Student: The target is a Prevotellaceae protein annotated as Sigma-70, region 4, with this sequence: MIQKTRIERLFRHHYRDMYRLAIILLHDDAESKDVISEVFAQLAAREDDLEEGKERAFLMTSVRNRCLNVIRNRNLRQKIQRMYLLDVENDIRPVEAMEDELARINSLIATVLTEQDRNILLLHYRSRLKYREIAEREGISEVAVYKHLRKAIETIRNHFQTEQTTWKR

The starting binder is a nanobody: QVQLVESGGGLVQPRGSLRLSCAASGFTFDIFWMSWYRQAPGKEREMVSTIIVHINSPNYSDSVKGRFTISRDNAKNTVYLHMNSLKPEDTAVYYCNALTPDESPWGQGTQVTVSS

The predicted pose of the binder on its target:
């Protein structure tokens, strides 16, 4: 059994990257959090410890694989996204391929978000500032910080949905 | 900032039941886990139960398994601890704790006393 303290440390260190990957694949905040929750529930139930130095790869691969399963079981738009990812059963994409997906996310952050939403998103996810710290820096409430972050994620999600709609034509 | 407020503690007879509540307020959107801990006089604080809020996945310590049930009401941002078959050794201050990506706030605690 992996100790609860180690699981909490892994959660704090990797949650933001896991969430970023999940939200791009699933386009849904609640589903993304469910996937991450399932990864950590599975980790908590393991009898063996994770190999030291392999924790990030395990967590990111686990998120990706669960997201692909969610996509497989969903409507037409999600099926098209799943087919774009290819080879779910025969070819586990390497960590480098997941980093390419994160690089795509960063490109979208740079091109489709307002400057304010981008700044708040980056302060939270890249610079790891707490909502209170962002609120103080930006001169807005913590609730407003949350609303900006949610809007930023929805904007990125709508970009993927717009691409799917255009593809259908 | 997440604030946690426990309630529902009190004096109860052995084999009795009690329901504790932990209401979360403030910035609750990223709460990942909510947990109950307890601390008896002269002892260290120990985990009682944890629930992963998004997938309703509860866990219990061996000392309470089968007697206590953790549940949640996401609409109210509230987690409950249903305590049954209470024993004098369950006497403690019960604390609520939340895990978010940024912080792990604690409540002020609620006293549970099981008379002998």
């Amino acid at each position: 059994m992996i100790q609860k303290t180690r699981i909490e440390r892994l959660f704090r260190h990797h949650y933001r990257d896991m969430y970023r990957l999940a939200i791009i694949l699933l386009h849904d905040d609640a589903e993304s959090k469910d996937v991450i929750s399932e990864v950590f529930a599975q980790l908590a139930a393991r009898e063996d410890d994770l190999e030291e130095g392999k924790e990030r790869a395990f967590l990111m691969t686990s998120v990706r694989n669960r997201c692909l399963n969610v996509i497989r079981n969903r409507n037409l738009r999600q099926k098209i996204q799943r087919m774009y990812l290819l080879d779910v059963e025969n070819d586990i994409r390497p960590v480098e391929a997941m980093e390419d997906e994160l690089a795509r996310i960063n490109s979208l952050i740079a091109t489709v978000l307002t400057e304010q939403d981008r700044n708040i998103l980056l302060l939270h996810y890249r610079s790891r500032l707490k909502y209170r710290e962002i609120a103080e820096r930006e001169g807005i409430s913590e609730v407003a910080v949350y609303k900006h972050l949610r809007k930023a994620i929805e904007t990125i999600r709508n970009h993927f949905q717009t691409e799917q709609t255009t593809w259908k034509r | 900032q997440v604030q946690l407020v426990e309630s529902g503690g009190g004096l109860v007879q052995p084999r009795g039941s009690l329901r504790l509540s932990c209401a979360a307020s403030g910035f609750t959107f990223d709460i990942f886990w909510m947990s109950w801990y307890r601390q008896a006089p002269g002892k260290e604080r120990e985990m009682v139960s944890t629930i992963i809020v998004h997938i309703n996945s509860p866990n219990y310590s061996d000392s309470v398994k089968g007697r206590f049930t953790i549940s949640r009401d996401n609409a109210k941002n509230t987690v409950y601890l249903h305590m049954n078959s209470l024993k004098p050794e369950d006497t403690a201050v019960y604390y609520c704790n939340a895990l978010t990506p940024d912080e792990s706030p604690w409540g002020q605690g609620t006293q549970v006393t099981v008379s002998s």

Where do they meet?

Tutor: On a helical surface of the target. Phe11, Tyr15, Ile36 and Phe40 form a hydrophobic patch, bordered by charged residues including Lys4, Glu8, Arg12, Arg16, Lys33 and Asp34. Numbering is sequential along each chain, with no antibody scheme. All structures and binding effects here are predictions, and none is a measurement. Each candidate is compared with the parent sequence, the best design so far.

Student: If Asp102Trp, in the binder's CDR3, were the only difference from the parent sequence, would binding remain the same?

Tutor: No, it is predicted to decrease. Asp102 forms a salt bridge with the target's Arg16, whereas the tryptophan candidate has no reliable binding pose. Trading a small anion for a bulky neutral ring probably suits this basic edge poorly, so aspartate stays.

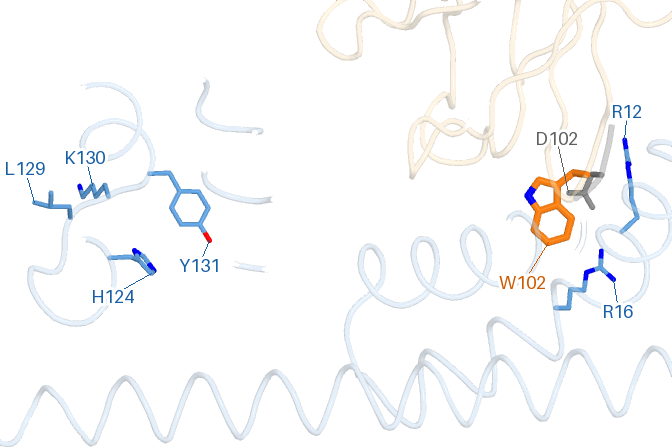
Asp102Trp near the target's Arg12 and Arg16, with the old side chain gray, the new one orange and target residues blue. Here and below, any dashes link polar atoms that lie close in one sampled model; the discussion ignores those that don't recur across predictions.

Student: After Ser35Asn, in CDR1, how well does the nanobody bind?

Tutor: Probably better than before. Ser35 only grazes the target's Lys4, while the longer asparagine lightly touches Glu8 too. Nearby, the binder's Trp33 trades Lys4 for Phe11, and its Phe32 shifts from Ser37 and Phe40 toward Tyr15 and Lys33. A neutral amide may fit well between opposite charges, though the repacking could also contribute. Asn35 joins the parent sequence.

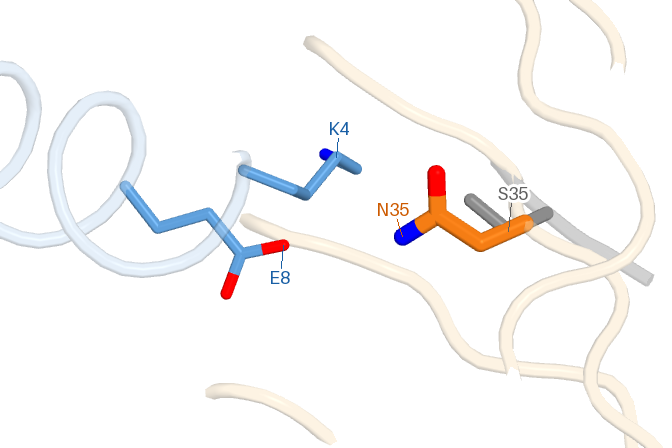
Ser35Asn with the target's Lys4 and Glu8.

Student: How does Ile55Tyr, in CDR2, alter the interaction?

Tutor: It is predicted to be greatly diminished. Ile55 lies against the target's Asp34, Ser37 and Glu38, and with tyrosine the model finds no convincing placement. The long, rigid ring may not fit where a compact side chain rests on the helix. Isoleucine stays.

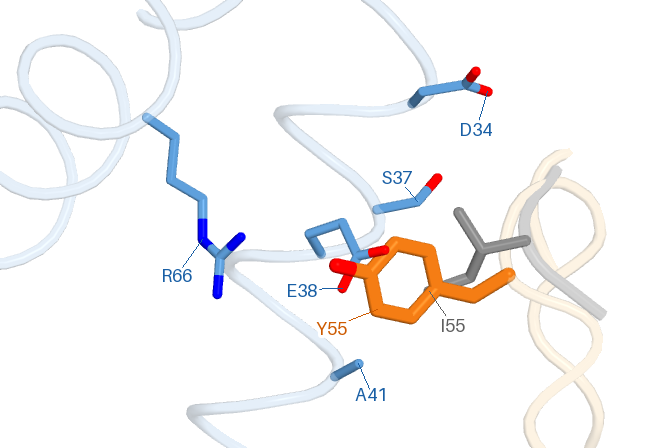
Ile55Tyr laid onto the parent's pose, near the target's Asp34, Ser37 and Glu38.

Student: Assuming Thr100Trp were built, would this CDR3 candidate beat the parent sequence?

Tutor: Probably not; it would fall far short. Thr100 just brushes the target's Phe11 and Arg12, and tryptophan leaves the binding pose uncertain. Light contact need not mean spare room, and the indole may crowd the interface or distort the loop. Threonine is kept.

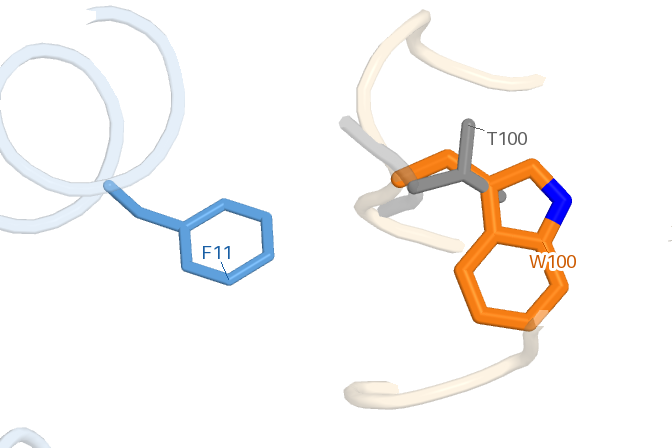
Thr100Trp laid onto the parent's pose, beside the target's Phe11.

Student: Does the Trp33Ile candidate, altered in CDR1, bind more tightly?

Tutor: No, predicted binding is much weaker. Trp33 nestles against the target's Ile7, Phe11 and Phe40, while the isoleucine version yields no dependable complex. Isoleucine is hydrophobic too, but presumably cannot cover what the broad indole does. Trp33 remains.

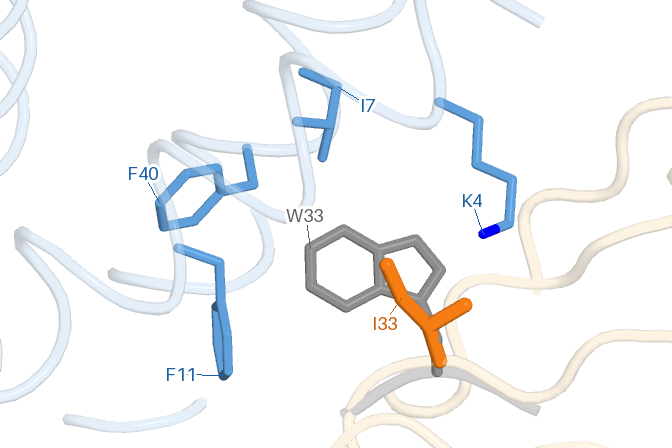
Trp33Ile among the target's Lys4, Ile7, Phe11 and Phe40.

Student: With Asp30Met as the only change, also in CDR1, would binding stay the same?

Tutor: Yes, it is expected to stay about the same. Asp30's salt bridge to the target's Lys33 gives way to methionine packing against Lys33 and Phe11. The binder's Phe29 gains contact with Tyr15, Tyr19 and Lys33, while its Phe32 loses Tyr15, Lys33 and Ile36. The gains seem to offset the losses, and the parent sequence keeps aspartate.

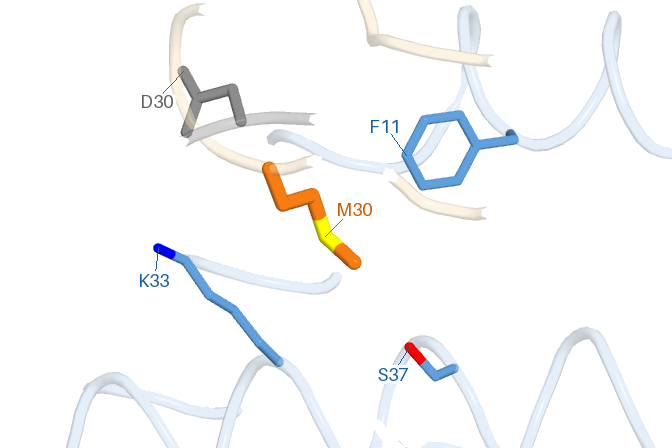
Asp30Met with the target's Phe11, Lys33 and Ser37.

Student: How well does the nanobody bind after Phe32Ile, in the same loop?

Tutor: Probably far less well than before. Phe32 sits against the target's Phe11, Tyr15, Lys33 and Ile36, but no trustworthy pose emerges with isoleucine. A flat ring likely fills this partly aromatic patch in a way that a shorter, branched chain cannot. Phenylalanine stays.

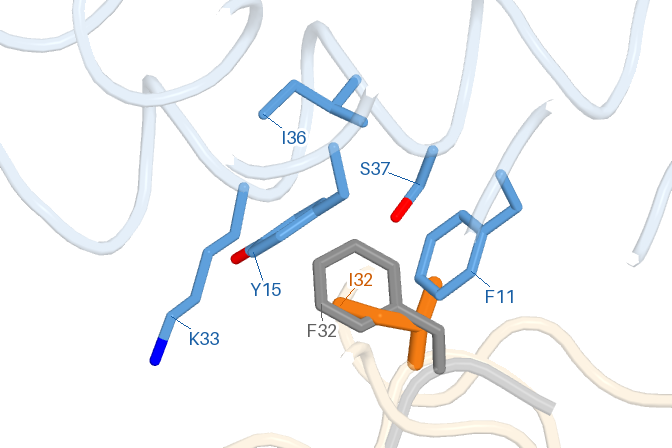
Phe32Ile among the target's Phe11, Tyr15, Lys33 and Ile36.

Student: What does Glu103Leu, in CDR3, do to the interaction?

Tutor: The predicted interaction is diminished. Glu103 makes a backbone hydrogen bond with the target's Arg12, which leucine merely skims. A backbone bond does not directly need glutamate, so the substitution may shift the loop, besides removing a negative charge near arginine. It is not carried forward.

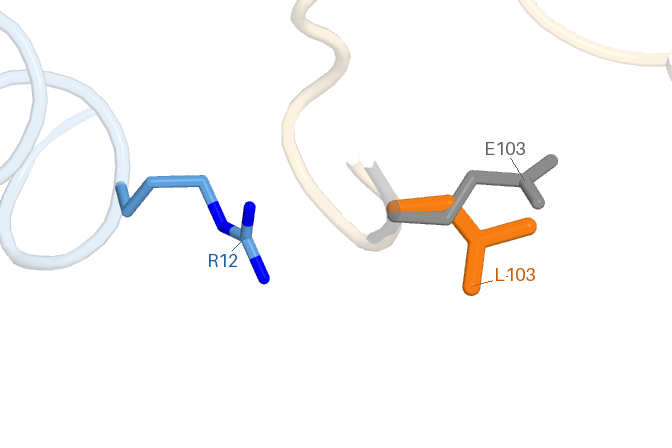
Glu103Leu beside the target's Arg12, with the old binder laid onto the new pose.

Student: If Trp33Tyr were built, would it outdo the parent sequence?

Tutor: Probably not; it would trail by a wide margin. Tryptophan's packing against the target's Ile7, Phe11 and Phe40 is replaced by no well-defined arrangement. Taken with isoleucine, this suggests that neither hydrophobicity nor an aromatic ring is enough, and that the indole's size and shape matter. Trp33 is retained.

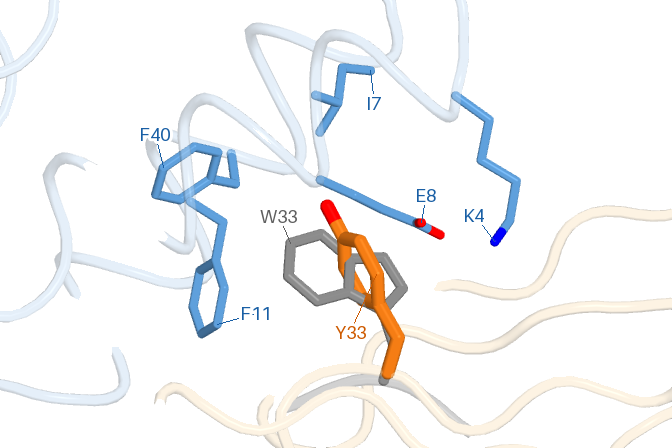
Trp33Tyr with the target's Ile7, Glu8, Phe11 and Phe40.

Student: Does Asn35Asp give tighter binding than the parent sequence?

Tutor: No, binding is computed to be weaker. Where asparagine lightly touches the target's Lys4 and Glu8, aspartate forms a salt bridge with Lys4 but brings its negative charge close to Glu8. The repulsion apparently outweighs the new bridge, so neutral Asn35 stays.

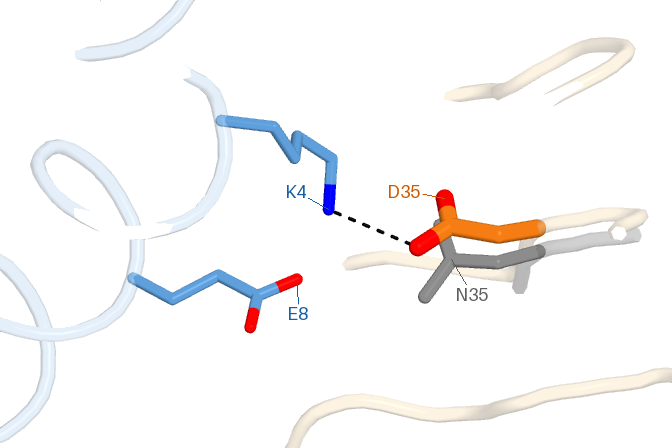
Asn35Asp with the target's Lys4 and Glu8.

Student: If Asp102Glu were the sole difference, would binding be unchanged?

Tutor: Yes, roughly so in the prediction. The salt bridge to the target's Arg16 disappears, and glutamate makes only glancing contact with Arg12. Perhaps a negative charge near these arginines matters more than one particular pairing. With nothing gained, aspartate remains.

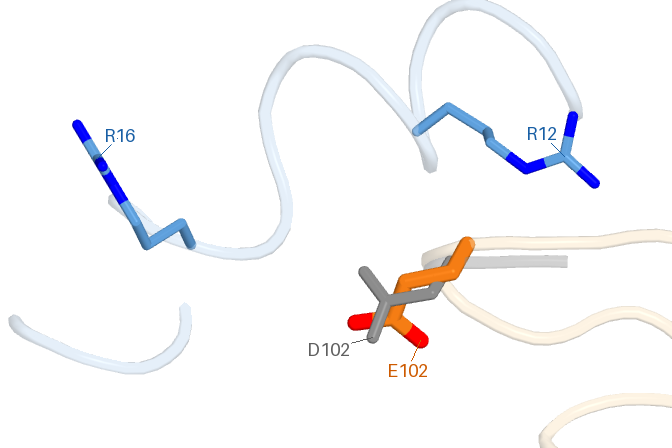
Asp102Glu with the target's Arg12 and Arg16.

Student: And after Asp30Ser, how well does it bind?

Tutor: Probably less well than before. The salt bridge to the target's Lys33 is lost, and serine makes no lasting contact. Methionine offers packing in exchange for the charge, whereas serine seems too short to offer anything. Asp30 is kept.

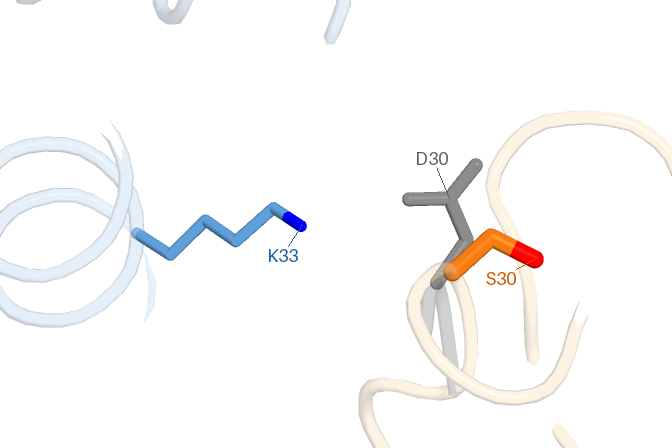
Asp30Ser near the target's Lys33.

Student: How does Ser104Lys, in CDR3, affect the interaction?

Tutor: It is expected to be diminished. Serine grazes the target's Arg12, while lysine forms a salt bridge with Glu8. The binder's Leu99 gains packing against Arg12, and its Thr50 loses Lys4. These contacts do not clearly explain the decline, though a positive charge near Arg12 may be costly. Serine stays.

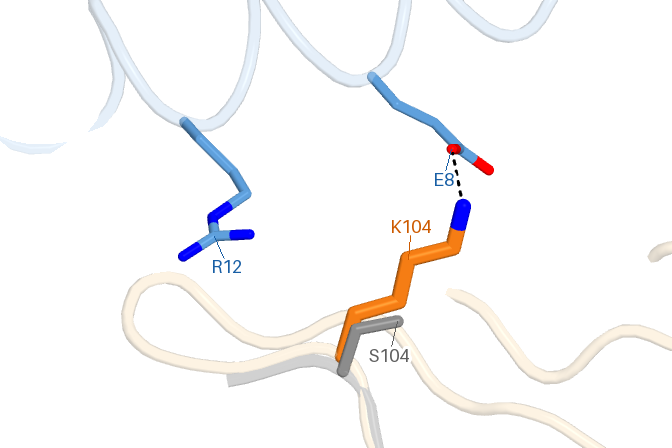
Ser104Lys with the target's Glu8 and Arg12.

Student: Would an Asp102Gln candidate beat the parent sequence?

Tutor: Probably not; it would fall short. Like glutamate, glutamine loses the bridge to the target's Arg16 and only brushes Arg12. The two are similar in size, yet only the charged one holds level in the predictions. Together with tryptophan, that points to negative charge as the useful feature, and Asp102 stays.

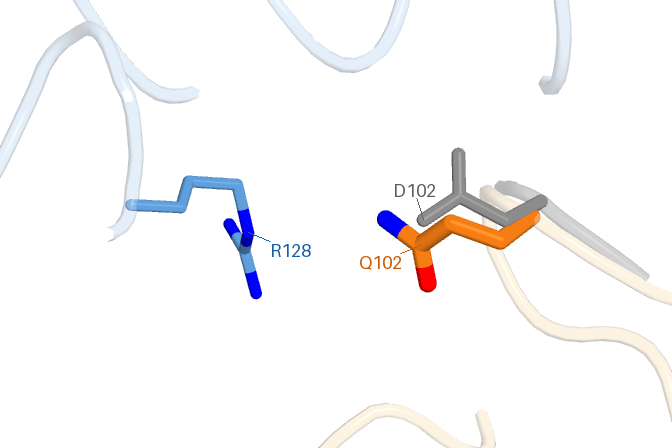
Asp102Gln with the target's Arg128, the old binder laid onto the new pose.

Student: Does Phe29Ile, in CDR1, make the nanobody bind more tightly?

Tutor: No, modelled binding is far weaker. Phe29 has only marginal contact with the target's Lys33, yet the isoleucine candidate cannot be placed with confidence. The contacts do not account for this. Phenylalanine may support the shape of CDR1 from within, and it is retained.

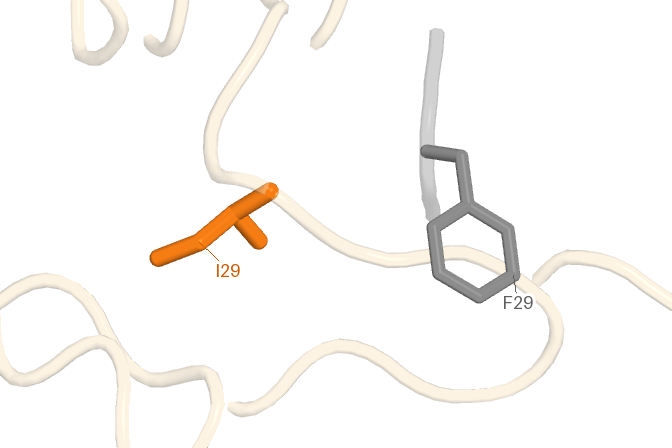
Phe29Ile laid onto the parent's pose, with no target residue close enough to draw.

Student: If His54Arg, in CDR2, were the only difference, would binding remain the same?

Tutor: No, it is predicted to increase. Histidine packs against the target's Lys33. Arginine keeps that contact and adds a salt bridge to Asp34 and a hydrogen bond to the backbone of Ala30. The binder's Asp102 also gains a backbone hydrogen bond with Arg12. Arginine's reach and positive charge plausibly let it engage partners that histidine misses. Arg54 enters the parent sequence.

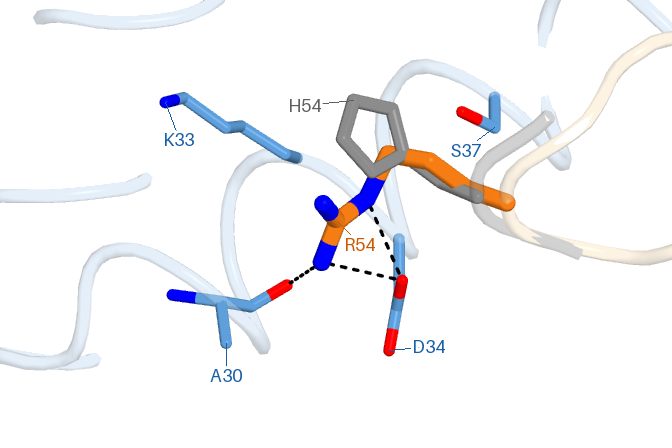
His54Arg with the target's Ala30, Lys33, Asp34 and Ser37.

Student: After Leu99Val, in CDR3, how well does the nanobody bind?

Tutor: Probably better than before. Both side chains rest against the target's Glu8 and Phe11, so the visible differences lie elsewhere. The binder's Phe32 moves from Tyr15 and Lys33 back to Ser37 and Phe40, and its Trp33 regains Lys4. The smaller valine may let these aromatics settle more comfortably, and it is carried forward.

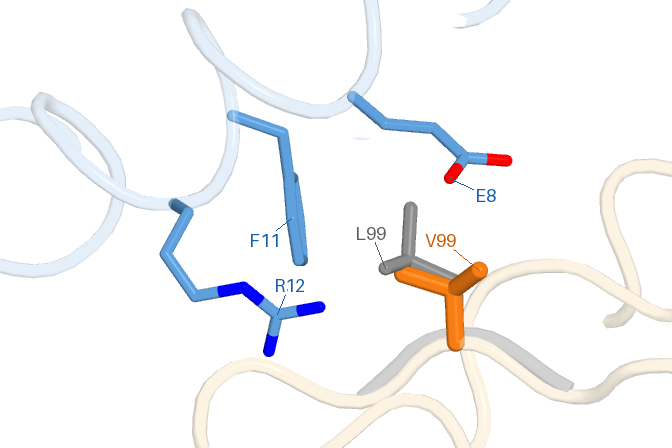
Leu99Val with the target's Glu8, Phe11 and Arg12, the old binder laid onto the new pose.

Student: Which design is best overall?

Tutor: The one combining Ser35Asn, His54Arg and Leu99Val. It is predicted to bind far better than the starting nanobody, with a confidently modelled interface. Its sequence is: QVQLVESGGGLVQPRGSLRLSCAASGFTFDIFWMNWYRQAPGKEREMVSTIIVRINSPNYSDSVKGRFTISRDNAKNTVYLHMNSLKPEDTAVYYCNAVTPDESPWGQGTQVTVSS

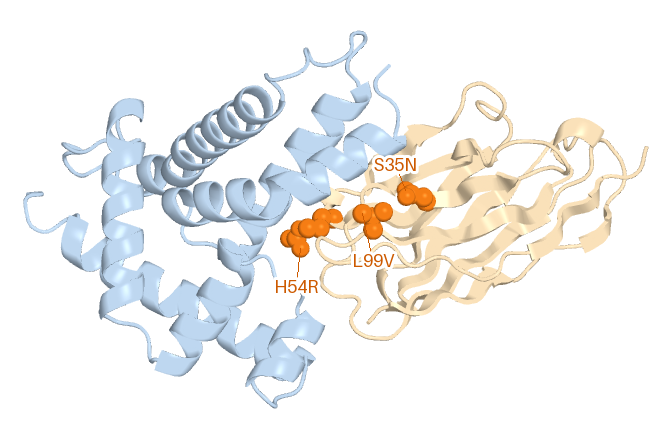
The final complex, with the target pale blue, the binder pale orange and side chains that differ from the start as orange spheres.

Student: So what does this target want from a binder?

Tutor: The predictions favor an aromatic core, with the binder's Phe32 and Trp33 covering the target's Phe11, Phe40 and their neighbors. Around it they favor compact side chains at binder positions 55, 99 and 100, and phenylalanine at 29, possibly for loop support.

At the rim, they favor Arg54 reaching the target's Asp34 and Ala30, and neutral Asn35, which hydrogen-bonds to Glu8 in the final model. Binder position 30 does best engaging Lys33 through charge or packing. Near the target's Arg12 and Arg16, the preference is for an acidic residue at 102, along with Glu103 and Ser104.

They argue against shrinking the aromatics, putting large rings at 55 or 100, and removing CDR3's negative charges. They also disfavor adding a salt bridge when the new charge lands near a like charge on the target.